Reading a nanobody interface on a cupin-domain protein, one replacement at a time

The target is the cupin type-2 domain-containing protein from Verticillium longisporum, and the binder is a nanobody.

Target sequence: MPLRGPVSVTAYKKSTAEIVQIGPMTGYIYEDGSHTDTRVGCATLEIPPGVKGPPMHWHRFHDELFFIVKGTVRFSTPEGDTDLQAGELMVVPPRAVHTFSNPSETEGAEFYMTATPGYYIDYFRMLGKITADRAKLTTAETEHLMALFGTYPPEVESEP
Starting nanobody sequence: QVQLQESGGGLVQAGGSLRLSCAASGNILSINSEGWYRQAPGKERELVASILWFGFTNYADSVKGRFTISRDNAKNTVYLQMNSLKPEDTAVYYCAAAVGRSFFAVDLELNDHIYWGQGTQVTVSS

Predicted complex (target, then binder):
Amino acid sequence: MPLRGPVSVTAYKKSTAEIVQIGPMTGYIYEDGSHTDTRVGCATLEIPPGVKGPPMHWHRFHDELFFIVKGTVRFSTPEGDTDLQAGELMVVPPRAVHTFSNPSETEGAEFYMTATPGYYIDYFRMLGKITADRAKLTTAETEHLMALFGTYPPEVESEP
Amino acid sequence: QVQLQESGGGLVQAGGSLRLSCAASGNILSINSEGWYRQAPGKERELVASILWFGFTNYADSVKGRFTISRDNAKNTVYLQMNSLKPEDTAVYYCAAAVGRSFFAVDLELNDHIYWGQGTQVTVSS
């Protein structure tokens, strides 16, 4: 139920944040939308040296903001690559094809990300579980799971 | 489209070593997983080793402990280090890459969008 009056603030600390391990990457979930009526979620992701990110993809419903906390993060789109350093920001609106990687073979990287709306944080949890369980999924199964979170490969030009 | 170019095959004596290389070009950012298959005369093509986009590896039981797959992301190249080679390792070795249609890592053998190299012959003499 929407509140009419003031609500409480919520503080998050990395020392007590929910940790999600996605392959070699470590995610820290702060706000999953539960305190923001699903309007926004946020997390950080640590990317070890040389780690190649996921395949290119796009999102139907949410924006992503990536603020670089440490090191260098490479963002790749059909238009090319953009390397961002600490203090720099990438905006990925719905339907923008993108991926990311750490181009350094020697230095770790980290970004802080927000997703609006925040439902997408549950996708990180699902990725963590699938990775931890070493689940063997077919292409069709993985595309189905991605679609539940509005996420599609670039070959899909229209949502079904 | 992804193009794959193998190199490093050849003739080697039993107990020897070879290192295969597979350089990828084209739409490489869509690659989800990569690996090596082999096909001996009169046999079916079999998976030898694979590496997922986030670095997890799998090996056929017949090569565990002897072969190592690795990836140099800066060069977009996957390597297969083959040690303690046996005559039964003789085959045409094919580099394979699966174009990932998903954020999830999908094993090569479960993927339905695989690109292949032309193959490189490895012959292990007794």

Every structure and every outcome described here is computed by a structure prediction model; none has been measured in an assay. Residues are numbered sequentially along each chain as shown, not by an antibody numbering scheme.

Step 1 makes two replacements in the third binding loop (CDR3) of the nanobody, Phe104Met/Asp112Lys, and the pair is expected to reduce affinity. In the starting design, which is the first parent sequence, Phe104 reaches into a greasy patch of the target formed by Tyr123, Met126, Leu127, Ile130, Leu145 and Met146, with Thr142 beside it. Asp112 only grazes the target's Thr139. With both replacements in place, the model no longer positions either residue with confidence. Methionine is greasy but not aromatic, so it probably fills this patch less well than phenylalanine; the reversed charge at 112 may also contribute, and the two effects cannot be separated. The parent sequence stays as it was.

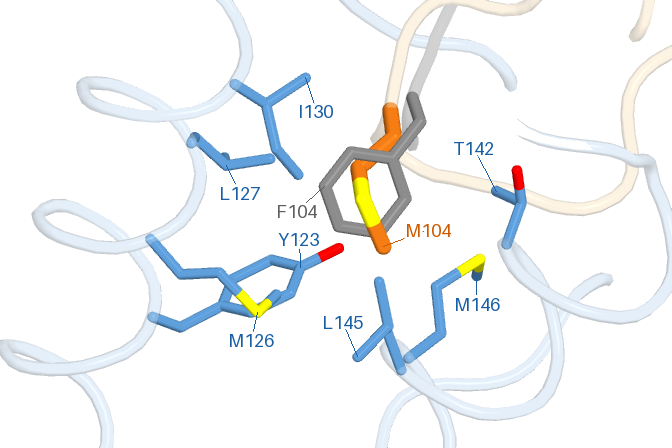
Close-up of Phe104Met with the old side chain in gray, the new one in orange and the target's Tyr123, Met126, Leu127, Ile130, Thr142, Leu145 and Met146 in blue. These views use one predicted model apiece and draw its polar contacts as dashes; the discussion ignores those that don't recur across predictions.

Step 2 tries Ile28Tyr/Ser102Leu, one replacement in the first loop (CDR1) and one in CDR3. Predicted affinity hardly moves, so the parent sequence is kept. Residue 28 lies at the margin, only just reaching the target's Lys52 both before and after. Ser102 hydrogen-bonds to Thr142 and also touches Met146; Leu102 gives up that bond and rests against Thr139 and Thr142 instead. A plausible reading is that the added greasy contact roughly pays for the lost hydrogen bond. Nearby, the backbone of Ile31 gains a hydrogen bond to Lys52, while Val106 loses its contact with Thr142.

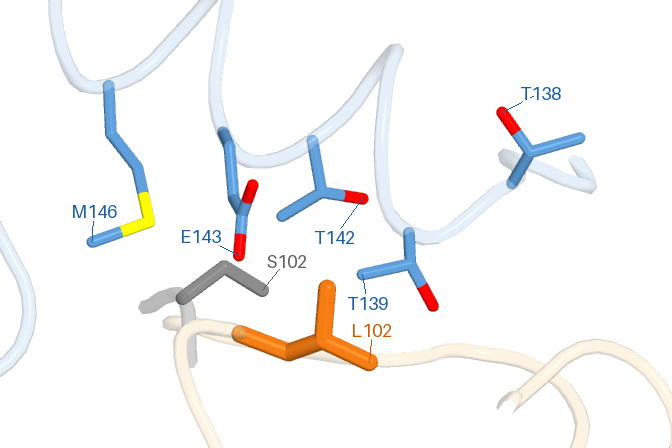
Close-up of Ser102Leu, with the target's Thr138, Thr139, Thr142, Glu143 and Met146.

Step 3 changes two CDR3 positions, Gly100Asp/Val106Ile, and is expected to reduce affinity; the parent sequence does not change. Gly100 sits close to the target's Pro55 with little real contact, and Val106 leans on Thr142. Neither replacement is placed confidently. Gly100 has no side chain, so aspartate brings both bulk and a negative charge to a tight spot beside a proline, which is a likely source of trouble. The change from valine to isoleucine is milder, but the pair does not show which one matters more.

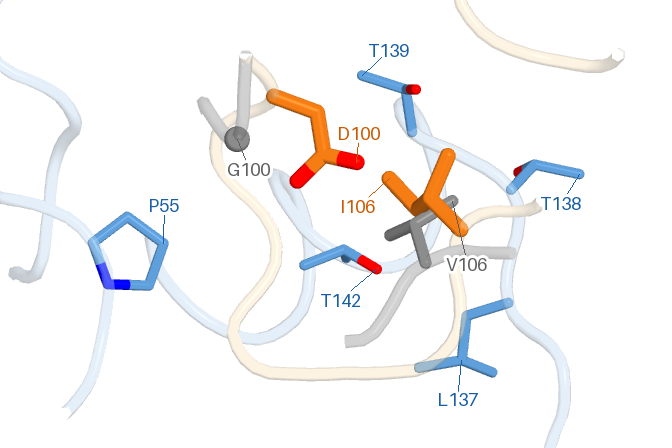
Close-up of Val106Ile and Gly100Asp, with the target's Pro55, Leu137, Thr138, Thr139 and Thr142.

Step 4 returns to the same glycine with Gly100Phe/Asp112Asn, again in CDR3. This combination too is expected to reduce affinity, and the parent sequence carries on unaltered. Phenylalanine might have been hoped to stack on the target's Pro55, yet the model finds no dependable position for it, nor for Asn112 near Thr139. Aspartate and phenylalanine differ in charge and greasiness but share one feature, a side chain where glycine has none. That suggests size is the difficulty at position 100, although each was tested with a partner.

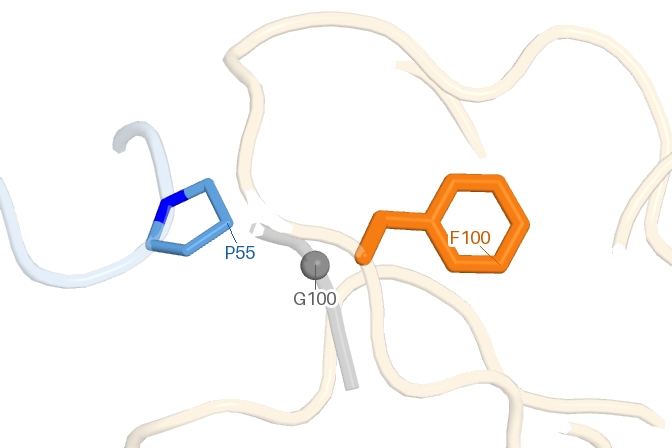
Close-up of Gly100Phe, with the target's Pro55.

Step 5 is a single replacement in CDR3, Asp107Glu, and it is expected to enhance affinity by a large margin. It becomes the new parent sequence. The contacts make this surprising: Asp107 forms a salt bridge with the target's Lys136, whereas Glu107, with the same charge on a longer side chain, has no steady contact with the target at all. The changes appear elsewhere. Ser102 switches its hydrogen bond from Thr142 to Thr139, Phe103 gains contact with Pro55 and Pro153, and Trp53 in the second loop (CDR2) lets go of Met25. The loop may settle better overall, but the listed contacts do not really account for so large a gain.

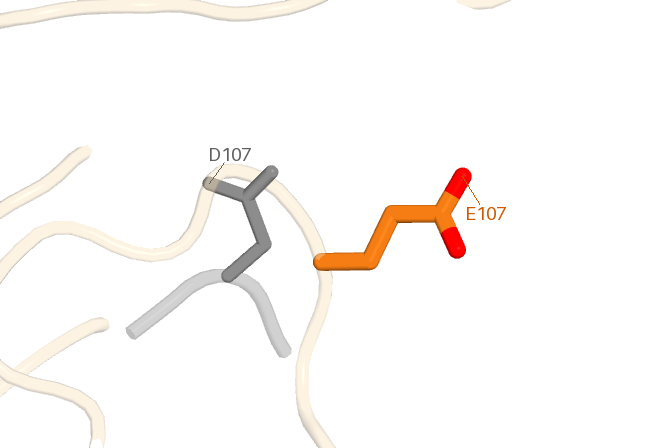
Close-up of Asp107Glu, with the old binder laid onto the new pose; no target residue is close enough to be drawn.

Step 6 tests two CDR1 positions, Leu29Ile/Asn32Gly, and is expected to reduce affinity, so Glu107 remains the only change carried forward. Leu29 packs against the target's Met56 and also pairs with it through a backbone-to-backbone hydrogen bond. Ile29 keeps the greasy contact and adds Ser76 and Thr99, but the backbone bond disappears. Position 32 stays just within reach of Pro55 either way, though glycine removes a polar side chain there. Losing the backbone bond is a reasonable explanation, with the caveat that glycine may also make the loop more flexible.

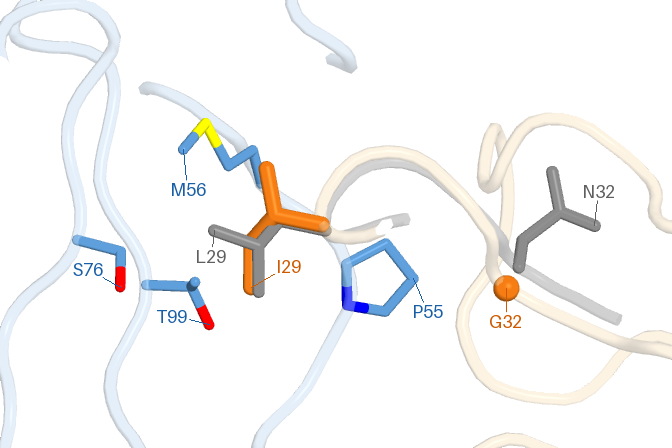
Close-up of Leu29Ile and Asn32Gly, with the target's Pro55, Met56, Ser76 and Thr99.

Step 7 combines Arg101Tyr/Asn111Tyr in CDR3, and predicted affinity falls sharply; the parent sequence is retained. Arg101 forms a salt bridge with the target's Glu143, an obvious match of opposite charges. Asn111 merely brushes Thr139. Neither tyrosine is placed with confidence. It is tempting to blame the broken salt bridge, but a second large side chain arrives at 111 at the same moment, so this result alone cannot say which replacement does the damage.

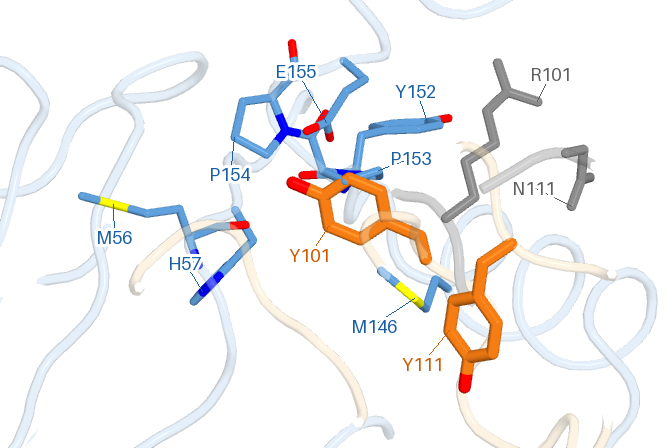
Close-up of Arg101Tyr and Asn111Tyr, with the variant laid onto the earlier design's pose and the target's Met56, His57, Met146, Tyr152, Pro153, Pro154 and Glu155.

Step 8 keeps Arg101Tyr but pairs it with a neighbor, Phe103Trp. The pair is expected to enhance affinity and becomes the new parent sequence. Tyr101 gives up the salt bridge yet still lies against the target's Glu143, and it now also covers Met146, Pro153 and Val156. Trp103 contacts Pro54, Pro55, His57 and Met146, trading Pro153 for Pro54. Broad aromatic side chains suit a surface rich in prolines and greasy residues, which probably outweighs the lost charge pairing. Tyrosine at 101 is therefore not harmful in itself, at least beside Trp103.

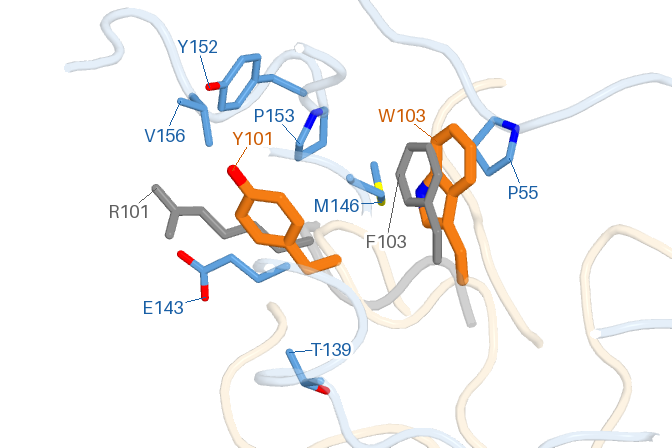
Close-up of Phe103Trp and Arg101Tyr, with the target's Pro55, Thr139, Glu143, Met146, Tyr152, Pro153 and Val156.

Step 9 makes one replacement in CDR1 and one in CDR2, Ile31Gln/Phe54Ile, and is expected to reduce affinity greatly. The parent sequence holds. Ile31 sits at the edge of the target's Pro55, while Phe54 packs on Gly23 and Ile130. Confidence in the placement of both is lost. Glutamine puts a polar group where a greasy one sat near a proline, and isoleucine is smaller than phenylalanine; either could weaken the fit, and the step does not separate them.

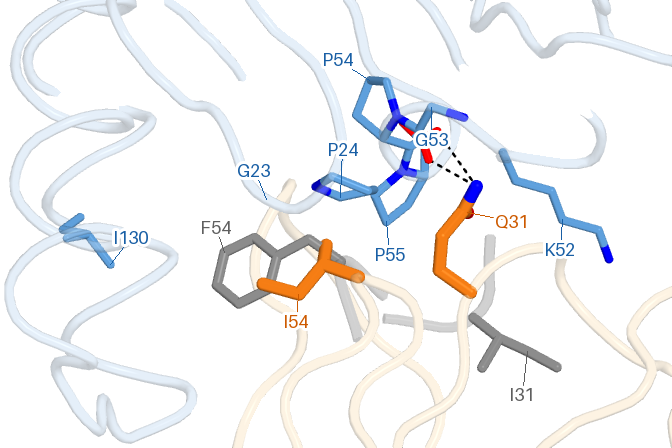
Close-up of Phe54Ile and Ile31Gln, with the target's Gly23, Pro24, Lys52, Gly53, Pro54, Pro55 and Ile130.

Step 10 stays in CDR1 with Ser30Pro/Ile31Glu, and once more a severe loss of affinity is expected, leaving the parent sequence in place. Ser30 lies near the target's Pro55, Met56, Pro154 and Glu155 without firm contact, and Ile31 is again close to Pro55. Neither new residue has a trustworthy position. Proline restricts the backbone and may disturb the loop, while glutamate, like glutamine before it, replaces a greasy side chain with a polar one, here charged as well. Two poor results at position 31 hint that it should stay greasy, but both came with partners.

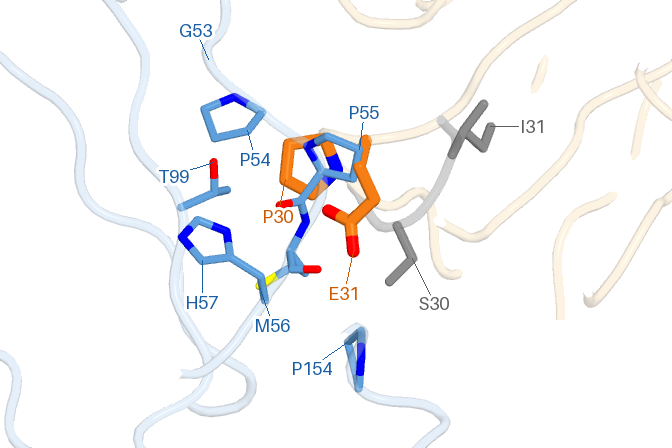
Close-up of Ser30Pro and Ile31Glu, with the variant laid onto the earlier design's pose and the target's Gly53, Pro54, Pro55, Met56, His57, Thr99 and Pro154.

Step 11 trims two adjacent CDR3 side chains, Tyr101Ser/Ser102Ala, and is expected to reduce affinity. The parent sequence keeps Tyr101 and Ser102. Ser101 can still hydrogen-bond to the target's Glu143, but the contacts with Met146, Pro153 and Val156 vanish. Ala102 touches Thr139 without the hydrogen bond that Ser102 made. The likely cost is lost surface at 101 together with a lost polar contact at 102, in unknown proportion.

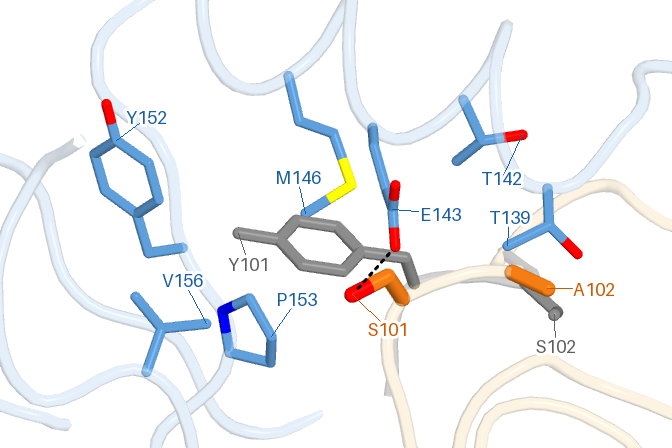
Close-up of Tyr101Ser and Ser102Ala, with the target's Thr139, Thr142, Glu143, Met146, Tyr152, Pro153 and Val156.

Step 12 is the single replacement Leu108Ile in CDR3, and it leaves predicted affinity essentially unchanged; the parent sequence is kept. Neither side chain has a steady contact with the target. The two are also equal in size and similarly greasy, so a flat result is what simple chemistry would suggest.

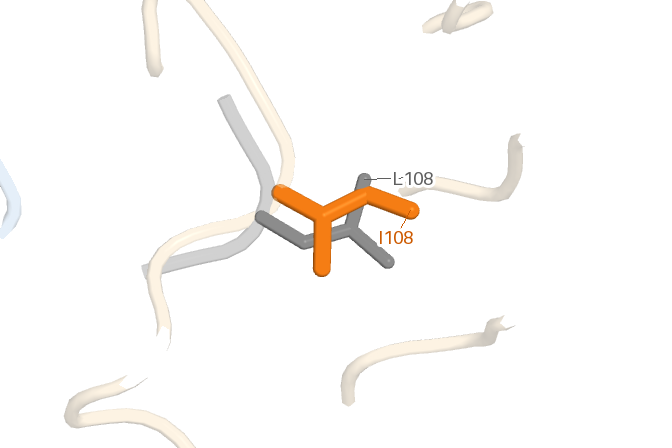
Close-up of Leu108Ile; no target residue is close enough to be drawn.

Step 13 joins Ile28Leu in CDR1 with Asn111Ile in CDR3, and affinity is expected to drop steeply, so neither is adopted. Residue 28 remains at the fringe near the target's Lys52, and residue 111 rests on Thr139 before and after. Elsewhere, Phe54 loses its contact with Ile130. Isoleucine lacks the polar group of asparagine, which may matter at 111, but the direct contacts look too similar to explain the size of the fall.

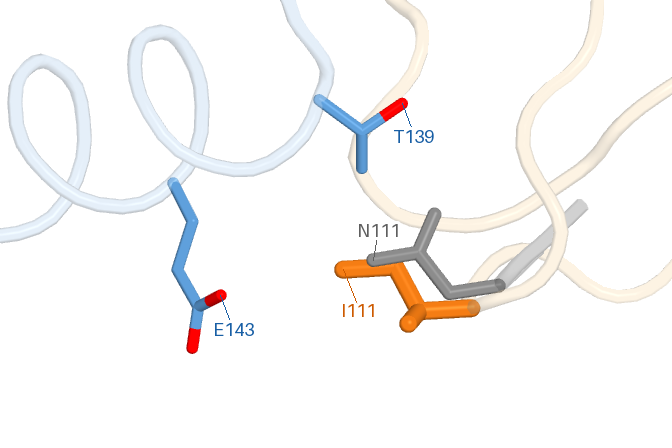
Close-up of Asn111Ile, with the target's Thr139 and Glu143.

Step 14 introduces two large aromatic residues, Asn32Phe in CDR1 and Val106Trp in CDR3. Together they are expected to reduce affinity drastically, and the parent sequence is unchanged. Asn32 is only marginally in touch with the target's Pro55, and Val106 packs on Lys136. The model cannot settle either aromatic. Both are much bulkier than the residues they replace, so crowding is the natural suspicion, at one site or both.

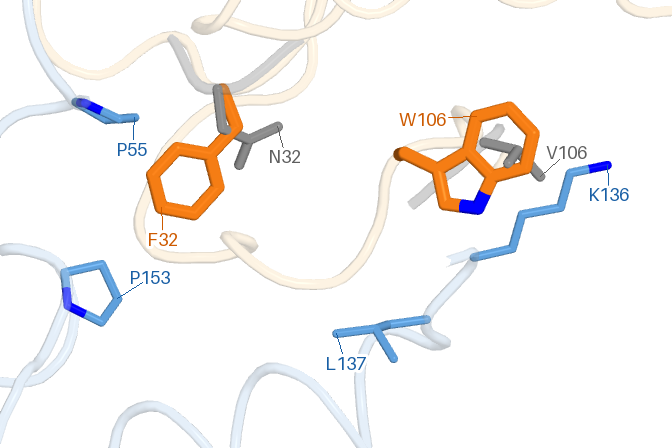
Close-up of Val106Trp and Asn32Phe, with the variant laid onto the earlier design's pose and the target's Pro55, Lys136, Leu137 and Pro153.

Step 15 pairs Phe56Ser in CDR2 with Asp112Thr in CDR3, and a heavy loss of affinity is expected; the parent sequence stands. Phe56 lies across the target's Thr131 and Arg134, while Asp112 barely reaches Thr139. Neither replacement is confidently placed. Serine is small and polar, so it cannot cover the surface that phenylalanine does, a probable contributor, though the change at 112 is not excluded.

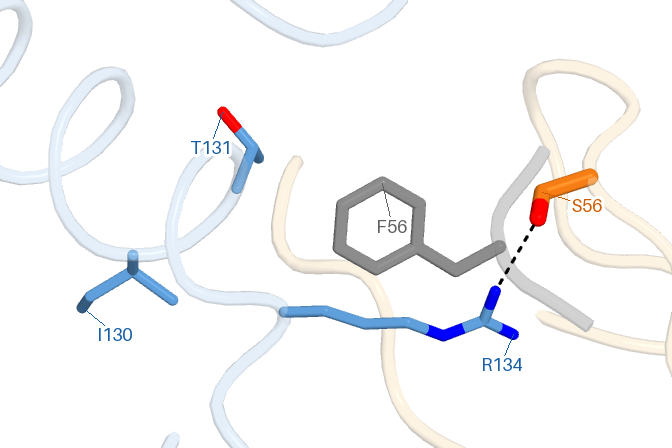
Close-up of Phe56Ser, with the target's Ile130, Thr131 and Arg134.

Step 16 combines Phe54Leu in CDR2 with Val99Thr at the start of CDR3, and it is expected to enhance affinity. Both enter the parent sequence. Leu54 keeps the target's Gly23 and exchanges Ile130 for Ile22, while Phe56 picks up Ile130. Thr99 hydrogen-bonds to Glu155, where Val99 could offer only packing. Asn32 now packs on Pro55, and Asn76 in the framework hydrogen-bonds to Lys52. A polar side chain facing a glutamate is a sensible reason for part of the gain, but the share owed to each replacement is unknown.

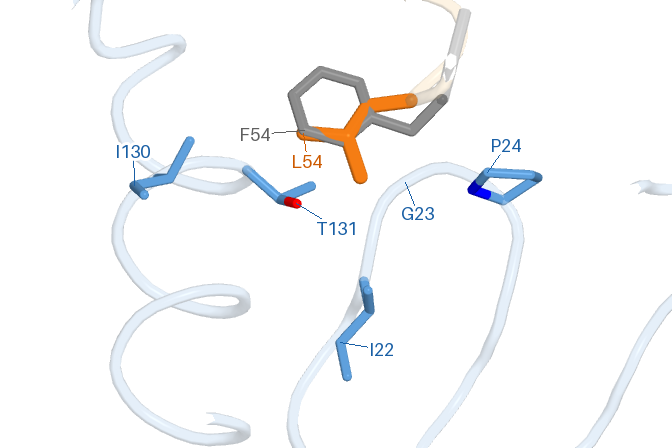
Close-up of Phe54Leu, with the target's Ile22, Gly23, Pro24, Ile130 and Thr131.

Step 17 replaces one CDR1 residue, Ser33Ala, and is expected to reduce affinity; Ser33 is retained. This side chain has no steady contact with the target in either version, and the backbone of Thr57 even gains a hydrogen bond to Arg134. Alanine lacks serine's hydroxyl, which may help hold the nanobody's own structure, but the contacts themselves offer no explanation.

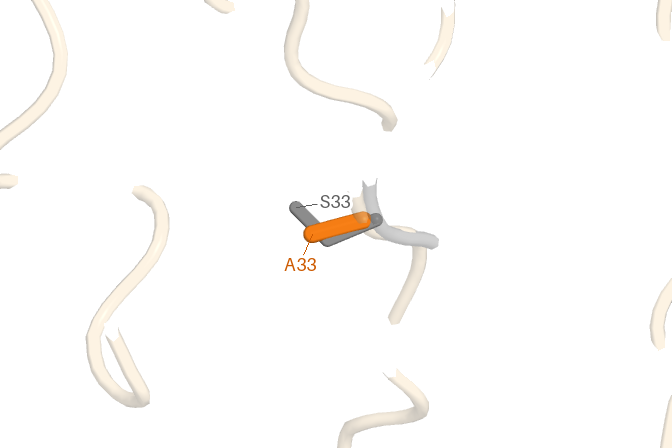
Close-up of Ser33Ala; no target residue is close enough to be drawn.

Step 18 lengthens an acidic side chain in CDR3, Asp112Glu, with no meaningful change in predicted affinity, and the parent sequence stays put. Neither residue steadily touches the target, and the negative charge is preserved, so little difference is unsurprising.

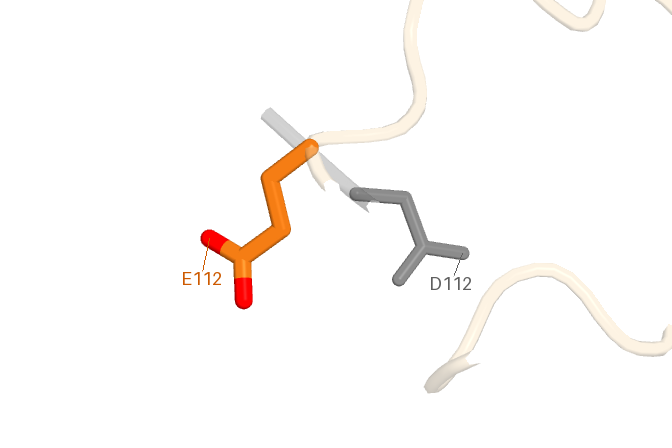
Close-up of Asp112Glu; no target residue is close enough to be drawn.

The best design overall is the parent sequence established in step 16. It carries Phe54Leu, Val99Thr, Arg101Tyr, Phe103Trp and Asp107Glu, and its predicted affinity is far above that of the starting design.

Best nanobody sequence: QVQLQESGGGLVQAGGSLRLSCAASGNILSINSEGWYRQAPGKERELVASILWLGFTNYADSVKGRFTISRDNAKNTVYLQMNSLKPEDTAVYYCAAATGYSWFAVELELNDHIYWGQGTQVTVSS

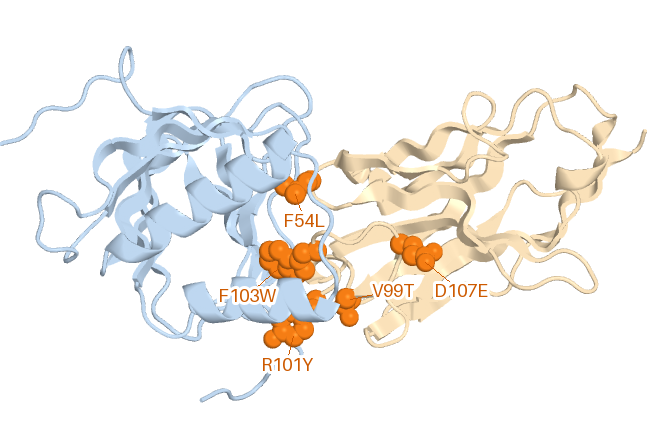
The whole final complex, with the target in pale blue, the binder in pale orange and the side chains that differ from the start as orange spheres.

What the predictions favor is a binder that brings greasy and aromatic side chains to this target's prolines and greasy residues, with a few polar contacts around them. In CDR3, Trp103 covers Pro54, Pro55, His57 and Met146, Phe104 fills the patch around Leu127 and Ile130, and Tyr101 spans Glu143, Met146, Pro153 and Val156. In CDR2, Trp53 rests on the prolines, Leu54 on Ile22 and Gly23, and Phe56 on Ile130, Thr131 and Arg134. Leucine at 29 is favored for its contact with Met56, and threonine at 99 for its hydrogen bond to Glu155. Glutamate is preferred over aspartate at 107, for reasons the contacts leave open.

The predictions advise against side chains on Gly100, small or polar substitutes at 56, polar ones at 31, and tyrosine or isoleucine at 111, though all of these were tested only in pairs. Bulky residues at 32 and 106 carry the same warning and the same doubt. Ser33 is best left alone even though it does not touch the target. Positions 108 and 112 tolerate a close relative, isoleucine and glutamate respectively, without offering any gain.